# Minibinder design against a Lactobacillus ImmA/IrrE family metallo-endopeptidase

Target, an ImmA/IrrE family metallo-endopeptidase: MSNLIAWLYNYAFKHKIGVLQIFTKPEYSSLSDKSKQLIIININWKNKKELPFIIGHEIGHILAGEPGLSNYCGTPLTPNERRADLFSLNLIFNYASKQYDCFDEPIQFIEQYGIPYRMLADTVNLYKRNSQLVF

Starting binder: NEEEPIIIVMEKDENGILSITINHEGEIRAKLQLNADLPKETILEIFKEFIRQFYRFYRDEFDEDDDDEDDEEFEKLLEELVEQLEEFLDQ

Co-folded model of the target and the binder:
């Protein structure tokens, strides 16, 4: 288990969120269940480099107070899915900042931490905000 | 029913994290981790969901027949596992 994944799981535990890791078919998406304060992570996901982002995404669903069952794939995109993506991006960016991993370009951050490329524009905006604040 | 046993390990570490691991054929198939400070009733409810999700995943992968006898055997197993967890938590 990578240091980032361990950090994310400890973040979940601090928020009273349980973690269920399951080894199943690579096409089965991870889930969150707010009623049980539980995230369900398919550790055999087809793109394993995405696992940290997926974990943060599912945590985001729980912490946003979204009712019912949510899943990562196989459902239409919603504002809730967008919020969960942004939550995960910001959470992993905070981890990277604590590690003093300051990459010159957003694409380097994305590739290092397994962030989906759909988040590139959001990462550029995050870099702009932090560059202005740091200076 | 299976040639290799399914082994379930229940542990609580020094940080108060309860871990429940399902092993089959020398492989970890599923692992539930949660804060042991949660109310016992909440832990048992989460555990039931854990075992039900595990059963659904393995039923879909290995047994394409939706046999009512398999579901009844599962419910008996689930009752036994809940009793074992409850005993573990009472230690």
């Amino acid at each position: 288990m990578s240091n980032l994944i361990a950090w994310l799981y400890n973040y979940a535990f601090k928020h009273k969120i349980g973690v269920l890791q399951i080894f199943t078919k690579p096409e089965y998406s991870s889930l969150s269940d707010k009623s049980k304060q539980l995230i369900i992570i398919n550790i055999n996901w087809k793109n394993k480099k995405e696992l940290p982002f997926i974990i943060g995404h599912e945590i985001g669903h729980i912490l946003a107070g979204e009712p019912g069952l949510s899943n990562y794939c196989g459902t239409p995109l919603t504002p809730n899915e967008r919020r969960a993506d942004l939550f995960s991006l910001n959470l992993i960016f905070n981890y990277a900042s604590k590690q003093y991993d300051c990459f010159d370009e957003p694409i380097q951050f994305i590739e290092q931490y397994g962030i989906p490329y759909r988040m590139l524009a959001d990462t550029v905006n995050l870099y702009k905000r932090n560059s202005q604040l740091v200076f | 029913n299976e040639e290799e046993p399914i082994i379930i390990v229940m542990e609580k570490d020094e940080n108060g994290i309860l871990s429940i691991t399902i092993n089959h054929e020398g492989e970890i198939r599923a692992k539930l981790q949660l804060n042991a400070d949660l109310p016992k009733e909440t832990i048992l409810e989460i555990f039931k969901e854990f075992i039900r999700q595990f059963y659904r995943f393995y039923r879909d992968e290995f047994d394409e027949d939706d046999d009512d006898e398999d579901d009844e055997e599962f419910e008996k197993l689930l009752e036994e596992l809940v009793e074992q967890l409850e005993e573990f938590l009472d230690q």

All structures and changes in binding are computed predictions, not measurements.

## R29V+F50W

In the starting binder, the first baseline, R29 on strand 3 forms a backbone hydrogen bond with target F23, and F50 on helix 1 rests against target L20. The predicted outcome is a loss in binding. The mutant cannot be placed reliably on the target, perhaps because tryptophan is too bulky beside L20.

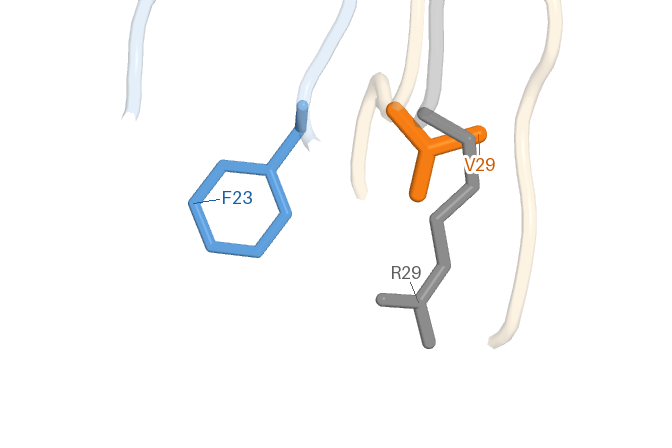
R29V overlaid on the baseline pose near target F23, with the old side chain gray, the new one orange and the target blue. In every panel, a dashed line is a polar contact in that particular model; the description keeps to bonds found in a majority of the models.

## I28P+Q33H+E61D

Binder Q33 lies against target F13 and pairs with the backbone of target V19, while I28 and E61 only graze target F23 and K25, respectively. Swapped into the baseline, these mutations impair predicted binding. No dependable complex emerges. Q33H disturbs the most substantial contact, making it the likeliest cause.

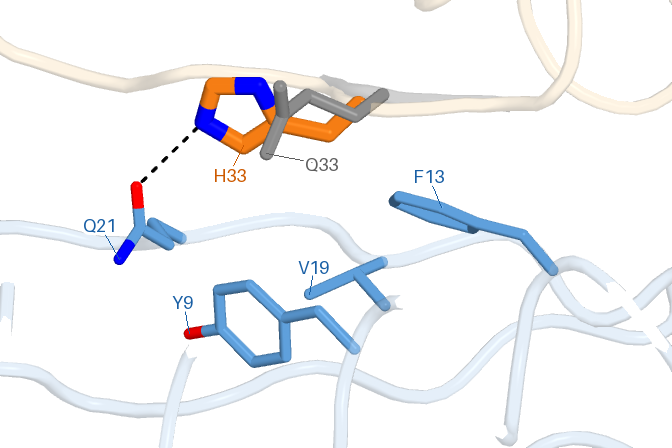
Q33H with target Y9, F13, V19 and Q21.

## R29M+L32P

Both sites are on strand 3, where R29 pairs with target F23 and L32 contacts target L20. The mutant is predicted to underperform the baseline, and its placement is uncertain. Proline lacks an amide hydrogen and, midway along the paired stretch, probably distorts the strand.

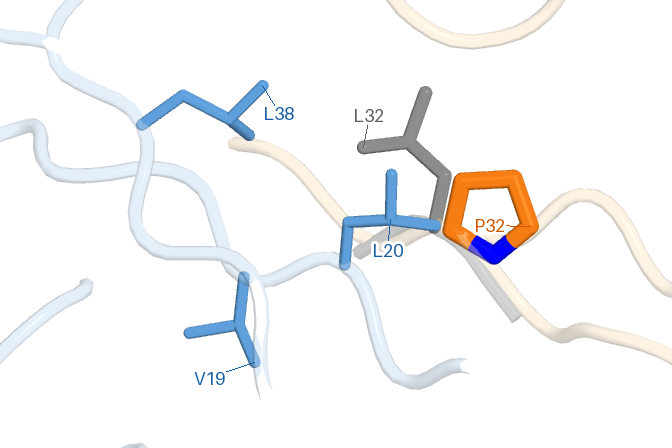
L32P overlaid on the baseline pose, with target V19, L20 and L38.

## I28Y+L34T+F57L

Binder I28 brushes target F23, and L34 brushes target F13 and G18. On helix 1, F57 nestles against target I22, T24 and Y28. Modelled binding is weaker than in the baseline, with no settled arrangement. Leucine may cover that patch less well than a phenyl ring.

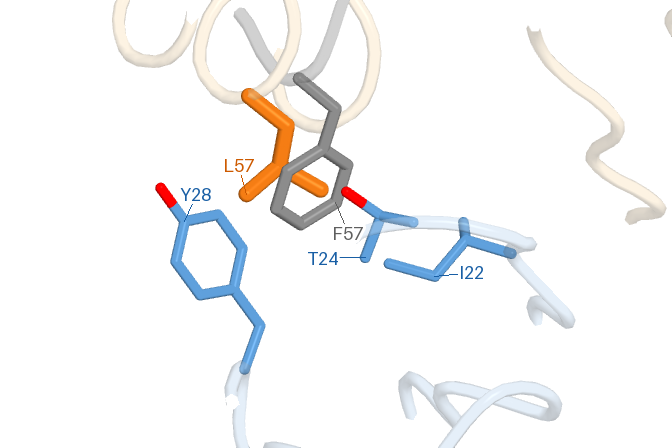
F57L with target I22, T24 and Y28.

## I28P+K31I+N35R

Along strand 3, I28 grazes target F23, K31 pairs with the backbone of target Q21, and N35 just reaches target F13 and K16. In predicted binding, this mutant is a large improvement, and it becomes the baseline.

P28 and I31 both press against target F23, and I31 keeps the backbone pairing. R35 lies along target F13 and K16 and hydrogen-bonds to the F13 backbone. Nonpolar side chains and arginine's long stem plausibly cover the two aromatic rings better, although no mutation can be credited alone.

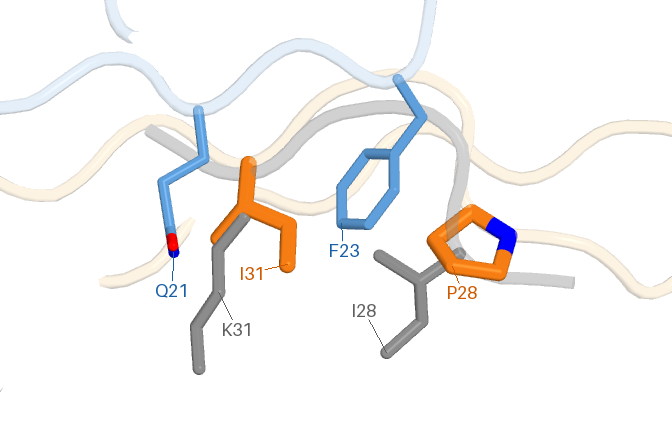
K31I+I28P with target Q21 and F23.

## I31A+Q33L+L38Y

Binder I31 and Q33 cover target F23 and F13, and the binder's loop residue L38 meets target K16. Against the new baseline, the predicted outcome is a large loss. The complex is poorly defined. Alanine probably gives up coverage of F23, though the other mutations may contribute.

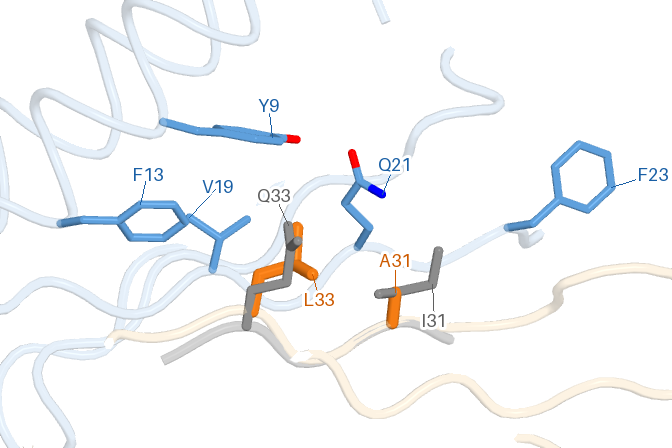
Q33L+I31A with target F13, V19, Q21 and F23.

## I7S+R29K

I7 on strand 1 has no lasting target contact, and R29 bonds to target F23 through its backbone. These mutations leave predicted binding about the same and are not kept. K29 makes the same hydrogen bond, which evidently does not require arginine.

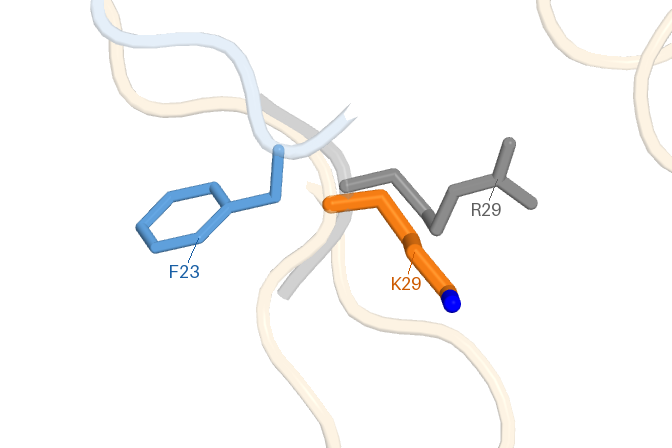
R29K with target F23.

## I17F+I46T+F57I

I17 on strand 2 contacts target F13, while on helix 1, I46 skims target K36 and F57 leans on target Y28. The mutant is predicted to underperform the baseline badly, and no clear binding mode appears. Crowding at F13 and a less hydrophobic helix face are both possible causes.

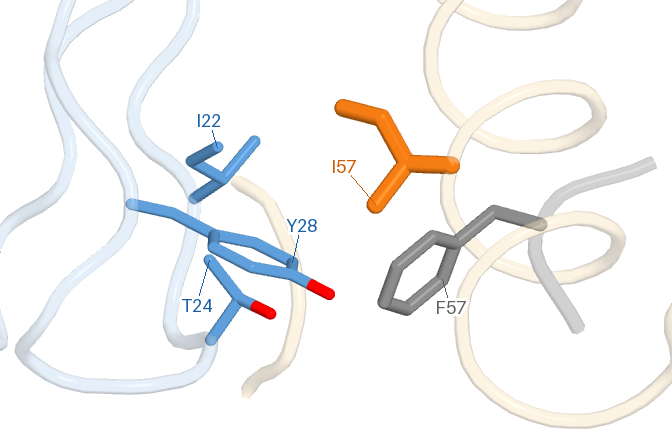
F57I with target I22, T24 and Y28.

## L32Y+E49A+F57G

Binder L32, E49 and F57 sit against target L20, K36 and Y28, respectively. Computed binding is far weaker than in the baseline, without a trustworthy placement. Tyrosine may fit poorly beside L20, while glycine removes an aromatic side chain and tends to destabilize helices.

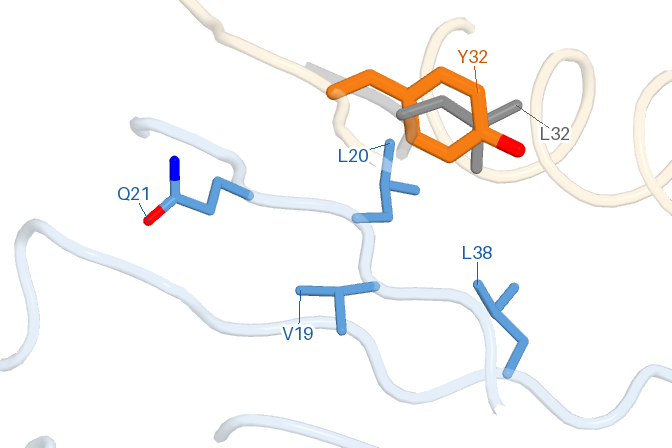
L32Y with target V19, L20, Q21 and L38.

## P28N+L34F+F57Y

Binder P28 contacts target F23, L34 lightly touches target G18 and L38, and F57 meets target Y28. In predicted binding, this is a large step backward.

N28 still contacts target F23 and F34 remains peripheral, but Y57 has no stable contact, and binder R35 loses its hydrogen bond to target F13. The added hydroxyl at position 57 may be hard to accommodate, though its effect is not isolated.

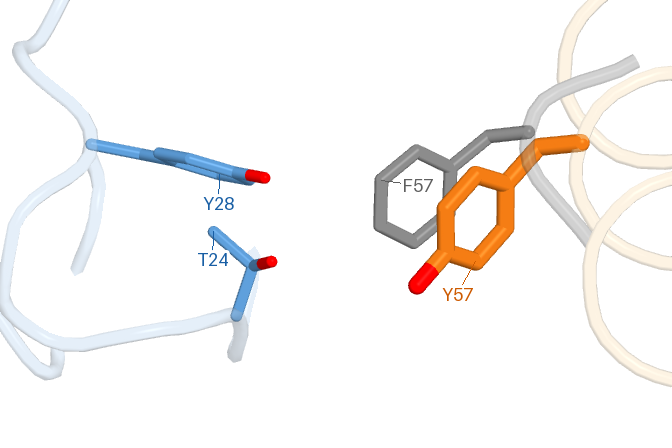
F57Y with target T24 and Y28.

## I17W+P28W

Binder I17 and P28 rest on target F13 and F23, respectively. The predicted outcome relative to the baseline is a large loss. The binder finds no convincing position, suggesting that at least one site lacks room for tryptophan.

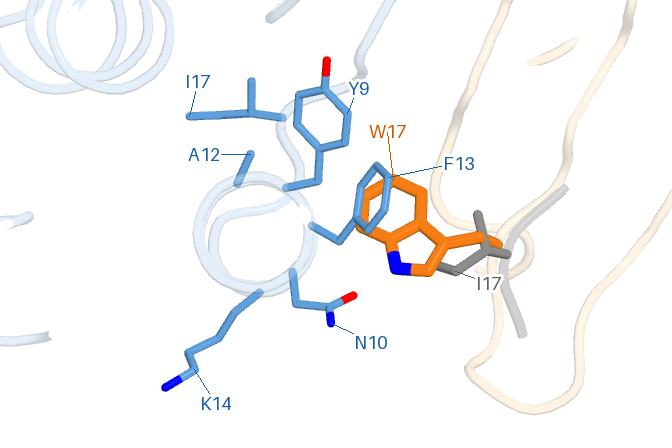
I17W overlaid on the baseline pose, with target Y9, N10, F13 and K14.

## I17F+Q33I

Binder I17 and Q33 both touch target F13, from neighboring strands. Introduced into the baseline, the mutations severely impair predicted binding. The new contacts are uncertain, but a ring and a β-branched side chain may together spoil the fit around F13.

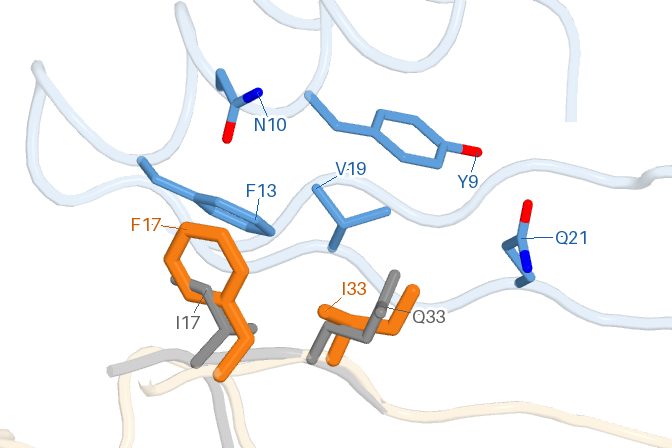
Q33I+I17F with target Y9, F13, V19 and Q21.

## A30I+Q33F+E45D

Binder A30 skims the target strand from L20 to F23, Q33 contacts target F13, and E45 on helix 1 forms a salt bridge with target K36. The mutant is predicted to fall far short of the baseline and has no reliable docking geometry. Added bulk could hold the strands apart, and the shorter aspartate may not reach K36.

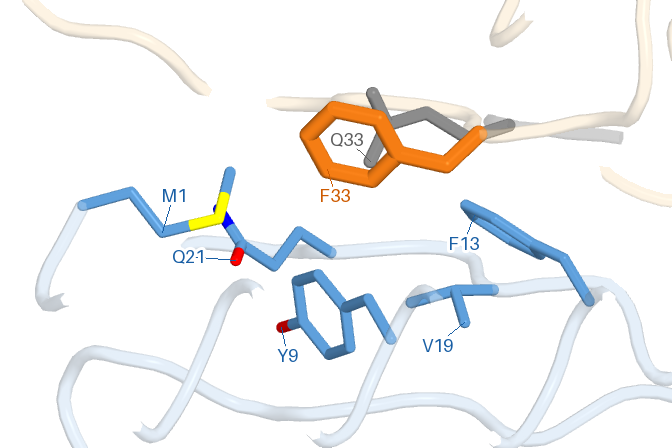
Q33F with target Y9, F13, V19 and Q21.

## L32Y+E45K

Binder L32 meets target L20, and E45 pairs with the positive charge of target K36. Modelled binding is much weaker than in the baseline, and the interface is unresolved. Lysine would be expected to repel K36, but both mutants carrying L32Y fare badly, so the tyrosine is also suspect.

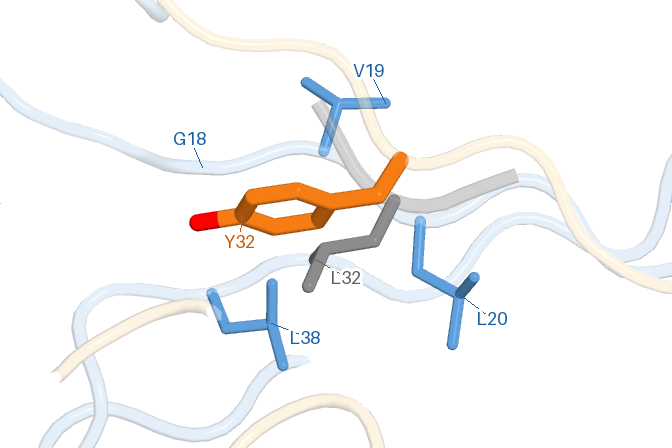
L32Y with target G18, V19, L20 and L38.

## L81A+V82R

L81 and V82 lie on the binder's helix 2, and neither touches the target consistently. In predicted binding, the mutant is an improvement, and it becomes the baseline.

The new residues also stay out of the interface. Elsewhere, binder I46 and E49 settle against target L38, E49 approaches the like-charged target D33, and R35 loses its hydrogen bond to target F13. Helix 1 may shift through internal repacking, but these mixed changes do not clearly explain the gain.

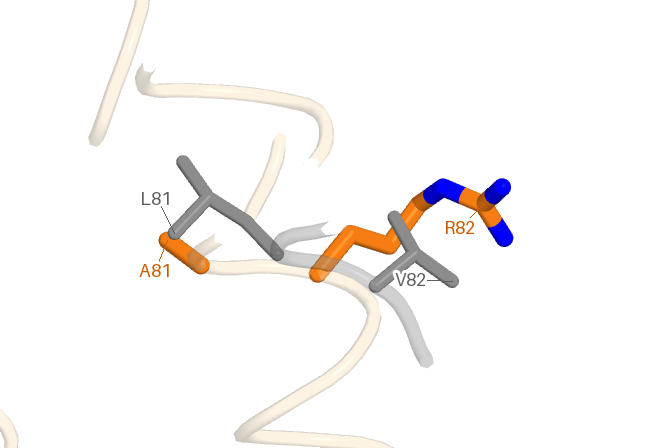
L81A+V82R, with no target residue near enough to draw.

## I17V+R35N

Binder I17 contacts target F13, and R35 stretches along target F13 and K16. Compared with the new baseline, the predicted outcome is a large loss.

V17 still touches target F13. N35 hydrogen-bonds to that residue's backbone but lacks arginine's packing, and binder I46 loses its hold on target L38. Side-chain coverage thus seems to matter more here than the hydrogen bond, although I17V may share responsibility.

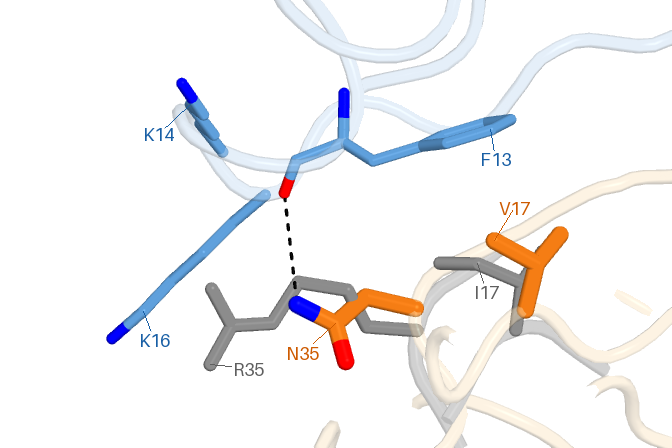
R35N+I17V with target F13, K14 and K16.

## T42I+D60E

On helix 1, T42 has no persistent target contact, while D60 hydrogen-bonds with target K25 and Y28 and rests against the latter. The mutant is predicted to bind about as well as the baseline and is not kept. E60 retains the Y28 contacts without the K25 bond, suggesting that this bond is dispensable.

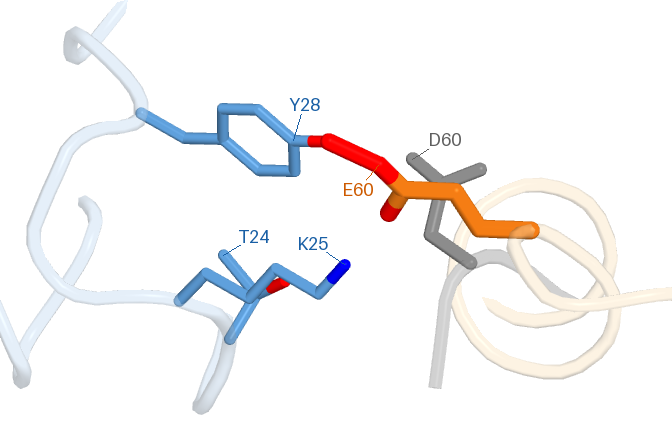
D60E with target T24, K25 and Y28.

## The final design and what the target favors

The best design carries I28P+K31I+N35R+L81A+V82R and is predicted to bind far better than the starting binder, with a confidently modelled interface.

Final binder: NEEEPIIIVMEKDENGILSITINHEGEPRAILQLRADLPKETILEIFKEFIRQFYRFYRDEFDEDDDDEDDEEFEKLLEEAREQLEEFLDQ

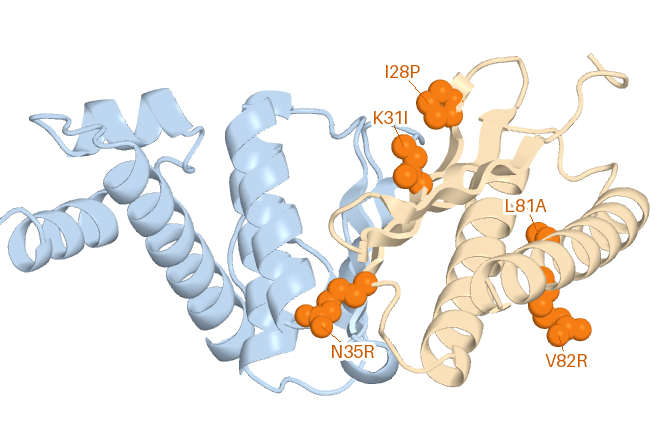
The final complex, with the target pale blue, the binder pale orange and the mutated side chains as orange spheres.

The predictions favor a binder strand whose positions 29, 31 and 33 pair with the backbone of target F23, Q21 and V19. Position 29 accepts arginine or lysine. Nonpolar P28 and I31 cover target F23, and aliphatic L32 meets target L20. Around target F13, the preferred set is isoleucine at 17, glutamine at 33 and a long arginine at 35, which joins binder L38 against target K16.

On helix 1, the favored face places F50 and Q53 against target L20, hydrophobic I46 against target L38, and glutamates near target K36. Phenylalanine at 57 and an acidic residue at 60 engage the target loop around Y28. Positions outside the interface, such as 81 and 82, can also improve predicted binding.

The predictions disfavor aromatics at binder position 17, proline or tyrosine at 32, and every tested replacement of Q33, E45 or F57. Because each mutant combines mutations, these single-position preferences remain inferences.